Antibody variants against an archaeal winged helix protein

The starting design is an antibody Fv modelled against an archaeal Homologous-pairing protein 2 winged helix domain-containing protein. All structures and binding effects here are computed predictions, not experimental findings.

Target: MCASFWESSVSKNTLLSIIAKHQGVILDDELYTILKKDYPDLSYKELNRMLMELEIQGLIYVSQITKSKRRVELVKEGQEFLGVGED

Starting design: VH: QVQLQQSGPRLVRPSQTLSLTCAISGDSVSNESVLWSWIRQSPSRGLEWLGRTFAINISLNKYAVSVESRITVNPDTSRNQFTLQLNSVTPEDTALYYCARELLGADPPHALDYWGQGTLVTVSS VL: QSALTQPASVSGSPGQSITISCTGTSSDVRAIDRIHWYQQHPDKAPKVLLYEVSKRPSGVSSRFSGSKSGNTASLTISGLQAEDQADYHCQSYARGLSVVFGGGTKLTVL

In silico complex, binder last:
């Protein structure tokens, strides 16, 4: 059973494309700010869940930089996912 | 307060299936902010993560390579619990088995923050 | 086989500081970025002591601190007390969020 939120919110391709556009590395608060422009109802909780799902699938790597900031990194498998999938 | 209560047999014969249950109180197995894991501990291998379930999307379940051919972890939303099934056991599966909540958060530490009491399972004839 | 290496045992006297190391494989230096530490007293389940290298959960004494350098994370216990005698485990993640534990360290308080 898939969660209903991604049927009405940000796609995996959109998320990965933003990371790729920032040379494969972006801070989570910057990613959130960018996404809020087009998805004003997006919560930080929803972003964290989407990042967890992408990391479980092996498409990104997430690491803590400071108490409040995380580095989100697109890995080789995530770049390949973008090459197959279309927006 | 979150509590994890384990149940299941303490003795299992070789080649049989080991089945354990972890009942959850103070949280829901369907909590979309957590994952539910099984870990075992033995003197020879220390702590060993076996696998986890994500009840909202079980296609994201993950298992350790060492057991992935023999293991299933399933949520049970009606009973608010999750189970471990480990097939074709041998004496090397003798261990203290734990269930645990794997926390997701704003900073995703993925820490195992609540653990069951442990179940010592012996595999022997 | 563990991708995280810990010493099998360490010891110290009350009031001293001790350090327990956790070293990841050199093939992925990021293995140490998300180290968690667990304390396990005899006949008890492990409990979270530190998460993400140095963060302390509410209720954990400031005598416990964490750091990393290169591919090694360290847990330091200052002002060693008898109740600190326990097993200590480091834990991180392999690719795809598979969970990896170190071999564990038995701390003896002399």
């Amino acid at each position: 059973m898939c969660a209903s939120f991604w049927e009405s919110s940000v796609s995996k391709n959109t998320l990965l494309s933003i990371i790729a556009k920032h040379q494969g590395v972006i801070l989570d608060d910057e990613l959130y700010t960018i996404l809020k422009k087009d998805y004003p109802d997006l919560s930080y909780k929803e972003l964290n869940r989407m990042l967890m799902e992408l990391e479980i699938q092996g498409l990104i790597y997430v690491s803590q930089i400071t108490k409040s900031k995380r580095r989100v990194e697109l890995v080789k498998e995530g770049q390949e996912f973008l090459g197959v999938g279309e927006d | 307060q979150v509590q994890l209560q384990q149940s299941g047999p303490r003795l299992v014969r070789p080649s049989q299936t080991l089945s354990l249950t972890c009942a959850i109180s103070g949280d829901s197995v369907s909590n979309e902010s957590v994952l539910w894991s099984w870990i075992r501990q033995s003197p020879s291998r220390g702590l060993e993560w076996l696998g986890r379930t994500f009840a909202i999307n079980i296609s994201l379940n993950k298992y350790a390579v060492s057991v992935e051919s023999r293991i299933t972890v399933n949520p049970d939303t009606s009973r608010n619990q999750f189970t471990l099934q480990l097939n074709s056991v041998t004496p090397e599966d003798t261990a203290l088995y734990y269930c645990a909540r794997e926390l997701l958060g704003a900073d995703p530490p993925h820490a195992l923050d609540y653990w069951g009491q442990g179940t010592l399972v012996t595999v022997s004839s | 086989q563990s991708a995280l290496t810990q010493p099998a045992s360490v010891s110290g006297s009350p009031g001293q500081s001790i350090t327990i190391s956790c070293t990841g494989t050199s093939s992925d230096v990021r293995a140490i970025d998300r180290i968690h530490w667990y304390q396990q007293h005899p006949d008890k389940a492990p409990k979270v002591l530190l998460y993400e290298v140095s963060k302390r959960p509410s209720g954990v004494s400031s005598r416990f601190s964490g750091s990393k350098s290169g591919n090694t994370a360290s847990l330091t216990i200052s002002g060693l007390q008898a109740e600190d005698q326990a097993d200590y485990h480091c834990q991180s993640y392999a690719r795809g969020l598979s969970v990896v534990f170190g071999g564990g360290t038995k701390l003896t308080v002399l």

Numbering runs sequentially along each chain, not by an antibody scheme. Heavy-chain F54, L60 and L104 and light-chain L97 rest on a target helix bearing M52, E53, E55, I56 and Q57. Light-chain R30, D33 and R34 gather around the target's strand residue Y61, while light-chain R30, R34 and R95 form salt bridges with target E73, E55 and E77, respectively. Each trial is compared with the parent sequence, the best design so far, and only improvements are carried forward.

Heavy-chain I56, in CDR-H2, has no steady target contact. What does I56P do?

Result: Proline is predicted to be tolerated, and the parent sequence stands. It only grazes target R49, apparently too lightly to matter.

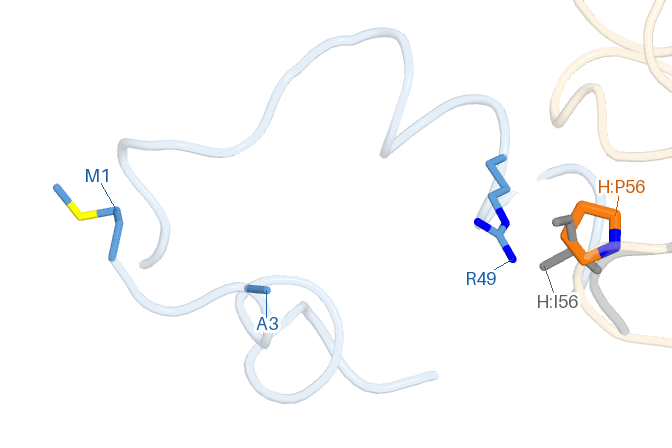
Heavy-chain I56P with target M1, A3 and R49, showing the old side chain in gray, the new in orange and target residues in blue. Dashes in these pictures mark polar contacts in a single prediction; only those that persist from model to model count as bonds in the text.

Heavy-chain L60, in CDR-H2, lies against target E53, I56 and Q57. How does its isomer fare in L60I?

Result: Computed binding is about level. Isoleucine keeps E53 and I56 but loses Q57, while heavy-chain E32 meets target K45, perhaps in compensation.

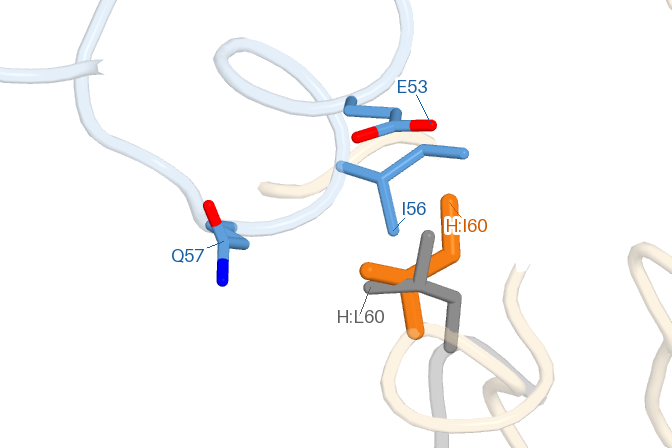
Heavy-chain L60I with target E53, I56 and Q57.

Light-chain I35, in CDR-L1, makes no lasting contact with the target. What follows from I35L?

Result: Computed binding goes up, and I35L joins the parent sequence. Leucine makes no contact either, but the pose shifts: heavy-chain L35, F54 and I56 gain packing against target M52, I56 and R49, respectively. Light-chain R30 loses its backbone hydrogen bond to target Y61, and light-chain L97 leaves target E55. The benefit is probably indirect, through better seating of the heavy chain.

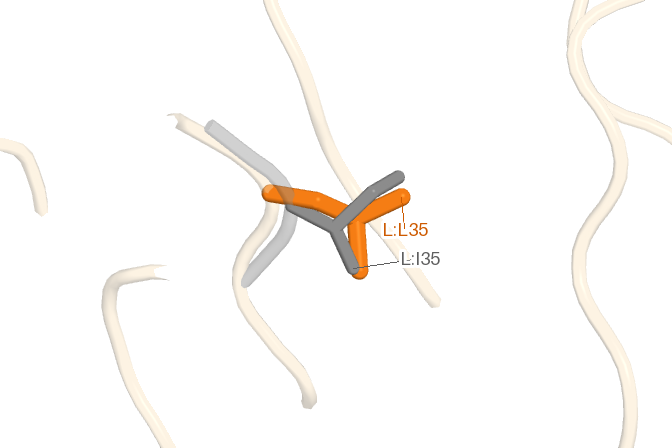
Light-chain I35L, with the old binder laid onto the new pose.

What if heavy-chain L60, still against target E53, I56 and Q57, becomes aromatic through L60Y?

Result: The mutation is predicted to be damaging. Tyrosine keeps those partners, but heavy-chain L35 and I56 come away from target M52 and R49. The larger ring may hold neighbouring residues off the helix.

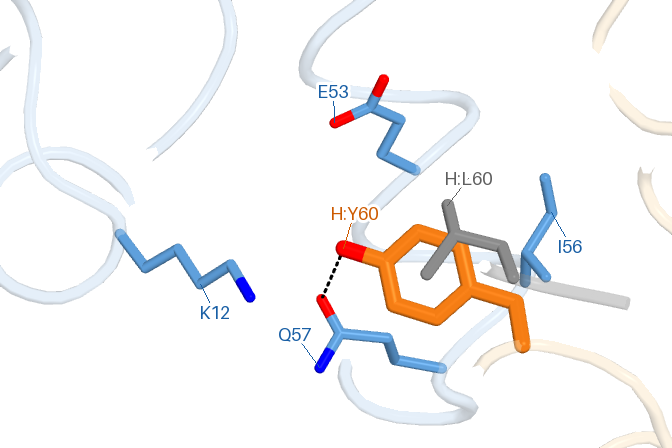
Heavy-chain L60Y with target K12, E53, I56 and Q57.

Heavy-chain F54, in CDR-H2, covers target M52, E53 and I56, while heavy-chain D107, in CDR-H3, has no steady partner. What comes of F54Y/D107I?

Result: The pair is predicted to stabilize the complex, and both are kept. Tyrosine covers the same residues, and I107 finds no partner. In a shifted pose, target E55 gains a hydrogen bond from the heavy-chain G105 backbone and loses its salt bridge with light-chain R34. Neither mutation can be credited alone.

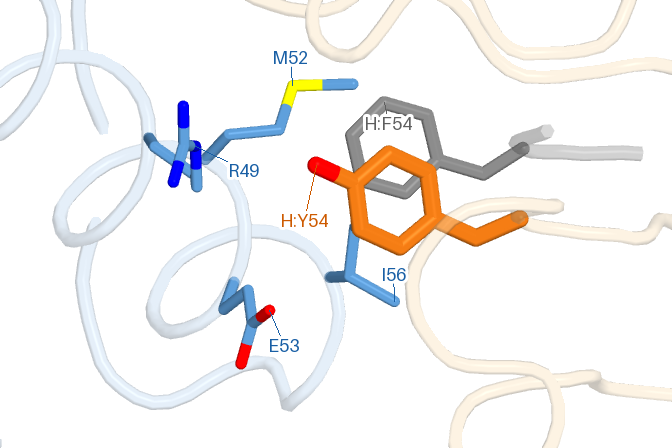
Heavy-chain F54Y with target R49, M52, E53 and I56.

Light-chain Y93, in CDR-L3, only brushes target F81. How does Y93T compare?

Result: This variant is less likely to bind, by the model. Threonine has no steady contact, and the pose shifts. Heavy-chain I107 reaches target Q64 and light-chain L97 reaches target G58, but heavy-chain L35 and Y54 lose target M52. Light-chain Y93 may help orient the antibody.

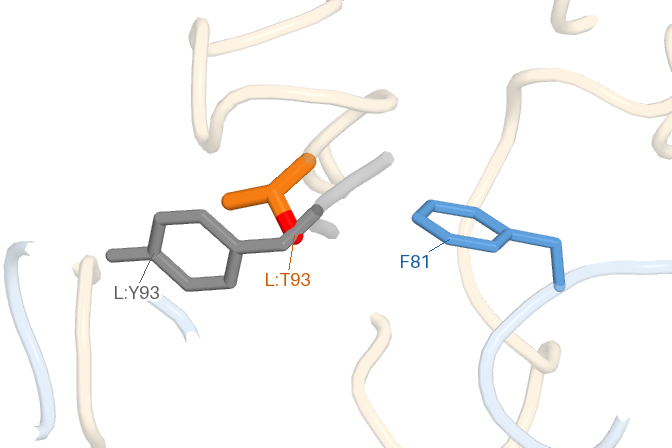
Light-chain Y93T with target F81.

Its neighbour, light-chain S92, has no regular target partner. What happens with S92T?

Result: Threonine is predicted to be tolerated but is not kept. It also stays off the target, and the salt bridge from light-chain R34 to target E55 returns without evident benefit.

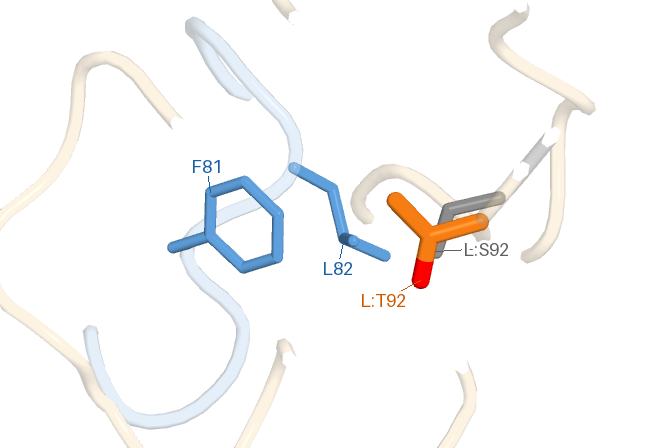
Light-chain S92T with target F81 and L82.

Heavy-chain L104, in CDR-H3, sits against target M52, E55 and I56. What does a positive charge do in L104R?

Result: Computed binding goes down. Arginine keeps M52 and forms a salt bridge with E55, but loses I56. As the pose shifts, the heavy-chain G105 hydrogen bond goes, as does a salt bridge between heavy-chain E32 and target K45. The new charge pair seems a poor trade for leucine's compact, nonpolar fit.

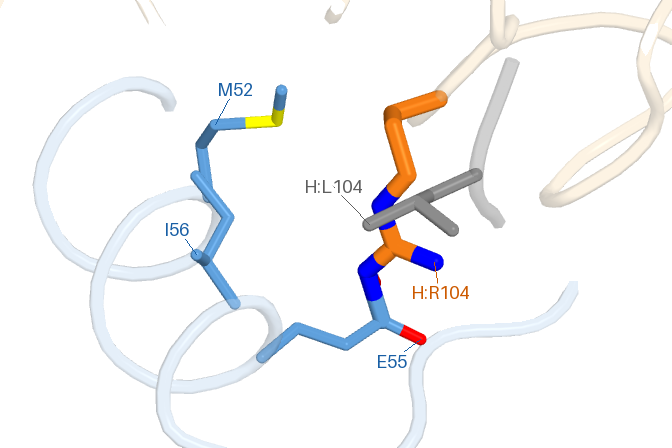
Heavy-chain L104R with target M52, E55 and I56.

Heavy-chain Y54 covers target M52, E53 and I56, whereas light-chain K55, in CDR-L2, has no steady contact. What about Y54G/K55L?

Result: Together they are predicted to destabilize the complex. Glycine has no steady contact, leucine grazes target K67, and the antibody takes a different pose. Losing the ring is the likelier cause, though this trial does not isolate it.

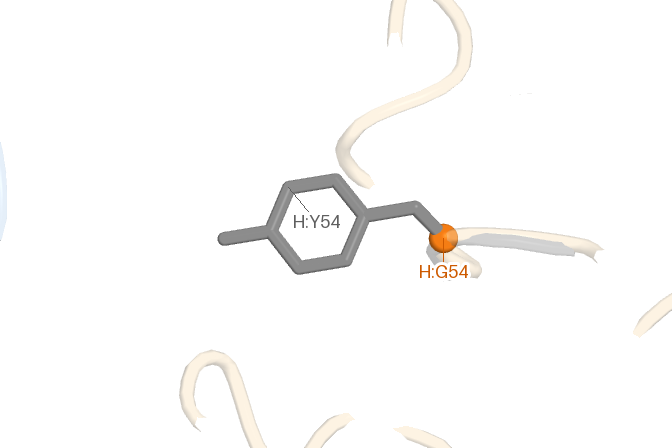
Heavy-chain Y54G, with the old binder laid onto the new pose.

What if that same ring over target M52, E53 and I56 gives way to an acid, in heavy-chain Y54E?

Result: Computed binding goes down sharply. In a different pose, glutamate forms a salt bridge with target R49 and gives up the ring's packing. A carboxylate probably suits neither the nonpolar M52 and I56 nor the acidic E53.

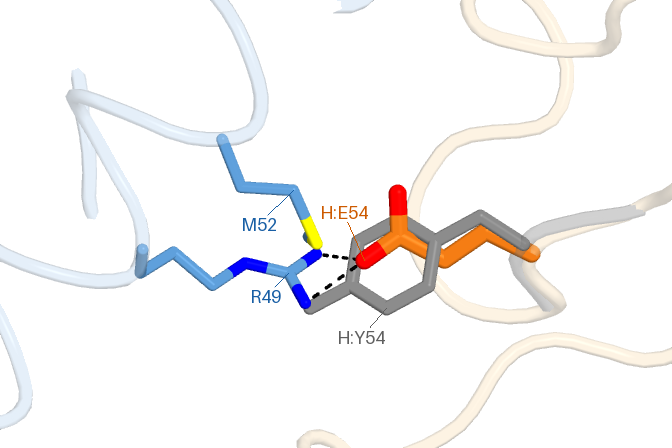
Heavy-chain Y54E with target R49 and M52, the old binder laid onto the new pose.

Light-chain R34, in CDR-L1, leans on target Y61, and light-chain S98, in CDR-L3, has no steady partner. How does R34K/S98E fare?

Result: The combination is predicted to be damaging. Lysine keeps Y61, pairs with target E55 and hydrogen-bonds to the target V62 backbone. Light-chain R30 regains its backbone bond to Y61, while E98 stays unengaged. These contacts do not explain the decline.

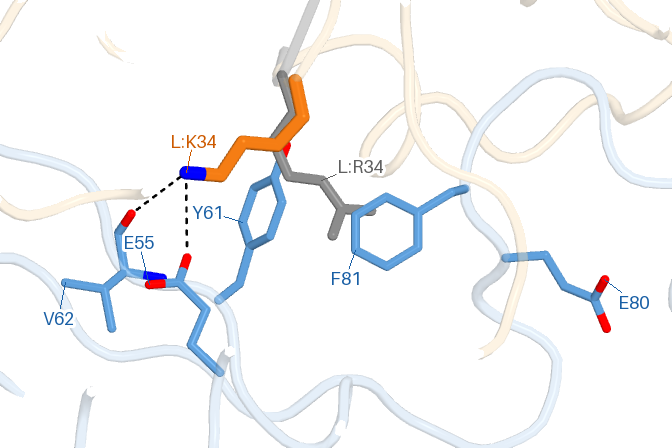
Light-chain R34K with target E55, Y61, V62, E80 and F81.

Light-chain A31, in CDR-L1, and light-chain Y93 both skim target F81. What does A31Y/Y93P bring?

Result: By the model, binding becomes less likely. Y31 lies against target Y61 and V75, P93 has no steady contact, and light-chain R30 pairs with target E77. The shifted pose takes heavy-chain L35 and Y54 off target M52, and heavy-chain L104 off target E55. The resemblance to Y93T suggests, without proving, that replacing Y93 contributes.

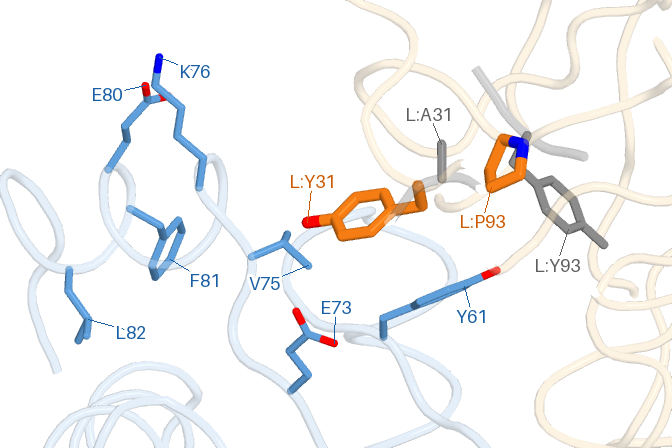
Light-chain A31Y/Y93P with target residues including Y61, V75 and F81.

Light-chain Y93 and A94 each touch target F81 lightly. What is the effect of Y93F/A94S?

Result: Computed binding falls. Phenylalanine grazes target V84, and serine packs against and hydrogen-bonds to target D87. Again the pose shifts and heavy-chain L35 and Y54 lose target M52. The tyrosine hydroxyl may matter, although A94S could also be responsible.

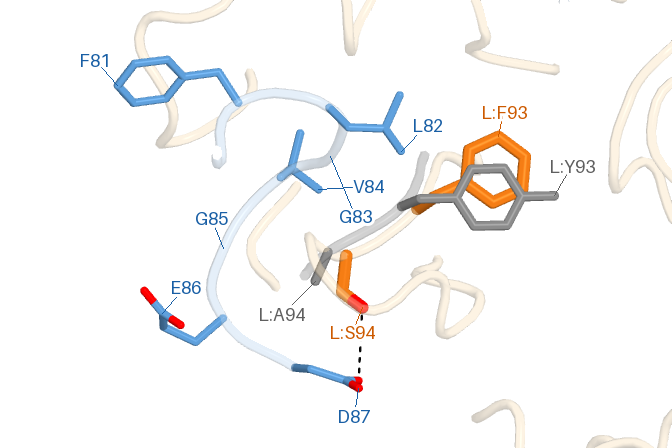
Light-chain Y93F/A94S with target residues including F81, V84 and D87.

What if only light-chain A94, at the edge of target F81, changes, as A94L?

Result: Leucine is predicted to be tolerated, leaving the parent sequence unchanged. It has no steady contact, while a shifted pose brings light-chain R30 and R95 into new contacts with target E77. The position apparently has room to spare.

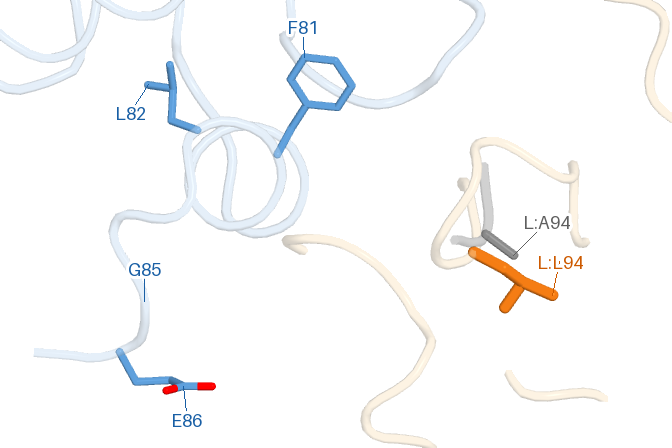
Light-chain A94L with target F81, L82, G85 and E86.

Heavy-chain I56 has no steady target contact in the current parent sequence. What does I56P do in this background?

Result: Here it is predicted to be advantageous and is kept. The proline backbone hydrogen-bonds to target R49, while heavy-chain E32 loses its salt bridge with target K45. Since the same mutation was neutral earlier, the intervening changes may have placed CDR-H2 where a stiffer backbone can engage R49.

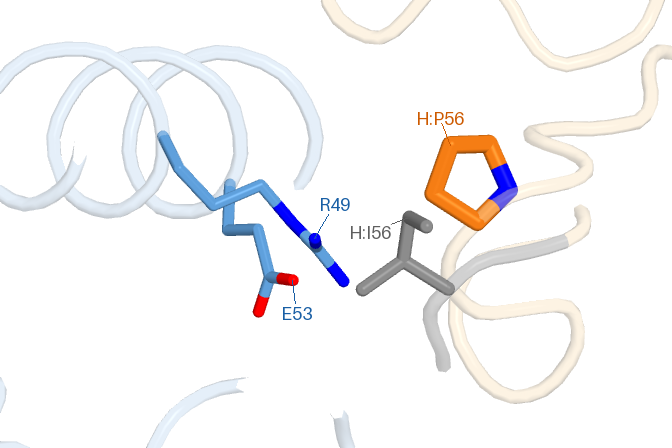
Heavy-chain I56P with target R49 and E53.

The best design of the series carries heavy-chain F54Y/I56P/D107I and light-chain I35L. Its computed binding ranks far above the start, with moderate confidence in the predicted interface.

Final design: VH: QVQLQQSGPRLVRPSQTLSLTCAISGDSVSNESVLWSWIRQSPSRGLEWLGRTYAPNISLNKYAVSVESRITVNPDTSRNQFTLQLNSVTPEDTALYYCARELLGAIPPHALDYWGQGTLVTVSS VL: QSALTQPASVSGSPGQSITISCTGTSSDVRAIDRLHWYQQHPDKAPKVLLYEVSKRPSGVSSRFSGSKSGNTASLTISGLQAEDQADYHCQSYARGLSVVFGGGTKLTVL

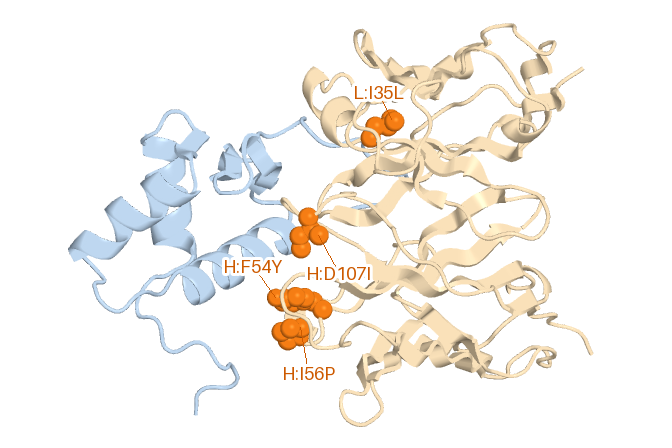
The whole final complex, with the target pale blue, the binder pale orange and side chains that differ from the start as orange spheres.

What, then, does this target want? The predictions favor nonpolar cover of the helix around target M52 and I56: an aromatic ring at heavy-chain 54, leucine at heavy-chain 35 and 104 and light-chain 97, and leucine or isoleucine at heavy-chain 60. Polar contacts border this patch, with heavy-chain E32 and the P56 backbone engaging target R49, heavy-chain N57 engaging target E53, and the heavy-chain G105 backbone engaging target E55. Light-chain R34 and E52 hold target Y61, and light-chain R30 pairs with target E73.

The predictions also favor leucine at light-chain 35 and tyrosine at light-chain 93, probably for their influence on the pose. They argue against an acid at heavy-chain 54, tyrosine at heavy-chain 60 and arginine at heavy-chain 104, and more broadly against gaining salt bridges or peripheral contacts at the expense of packing on the helix.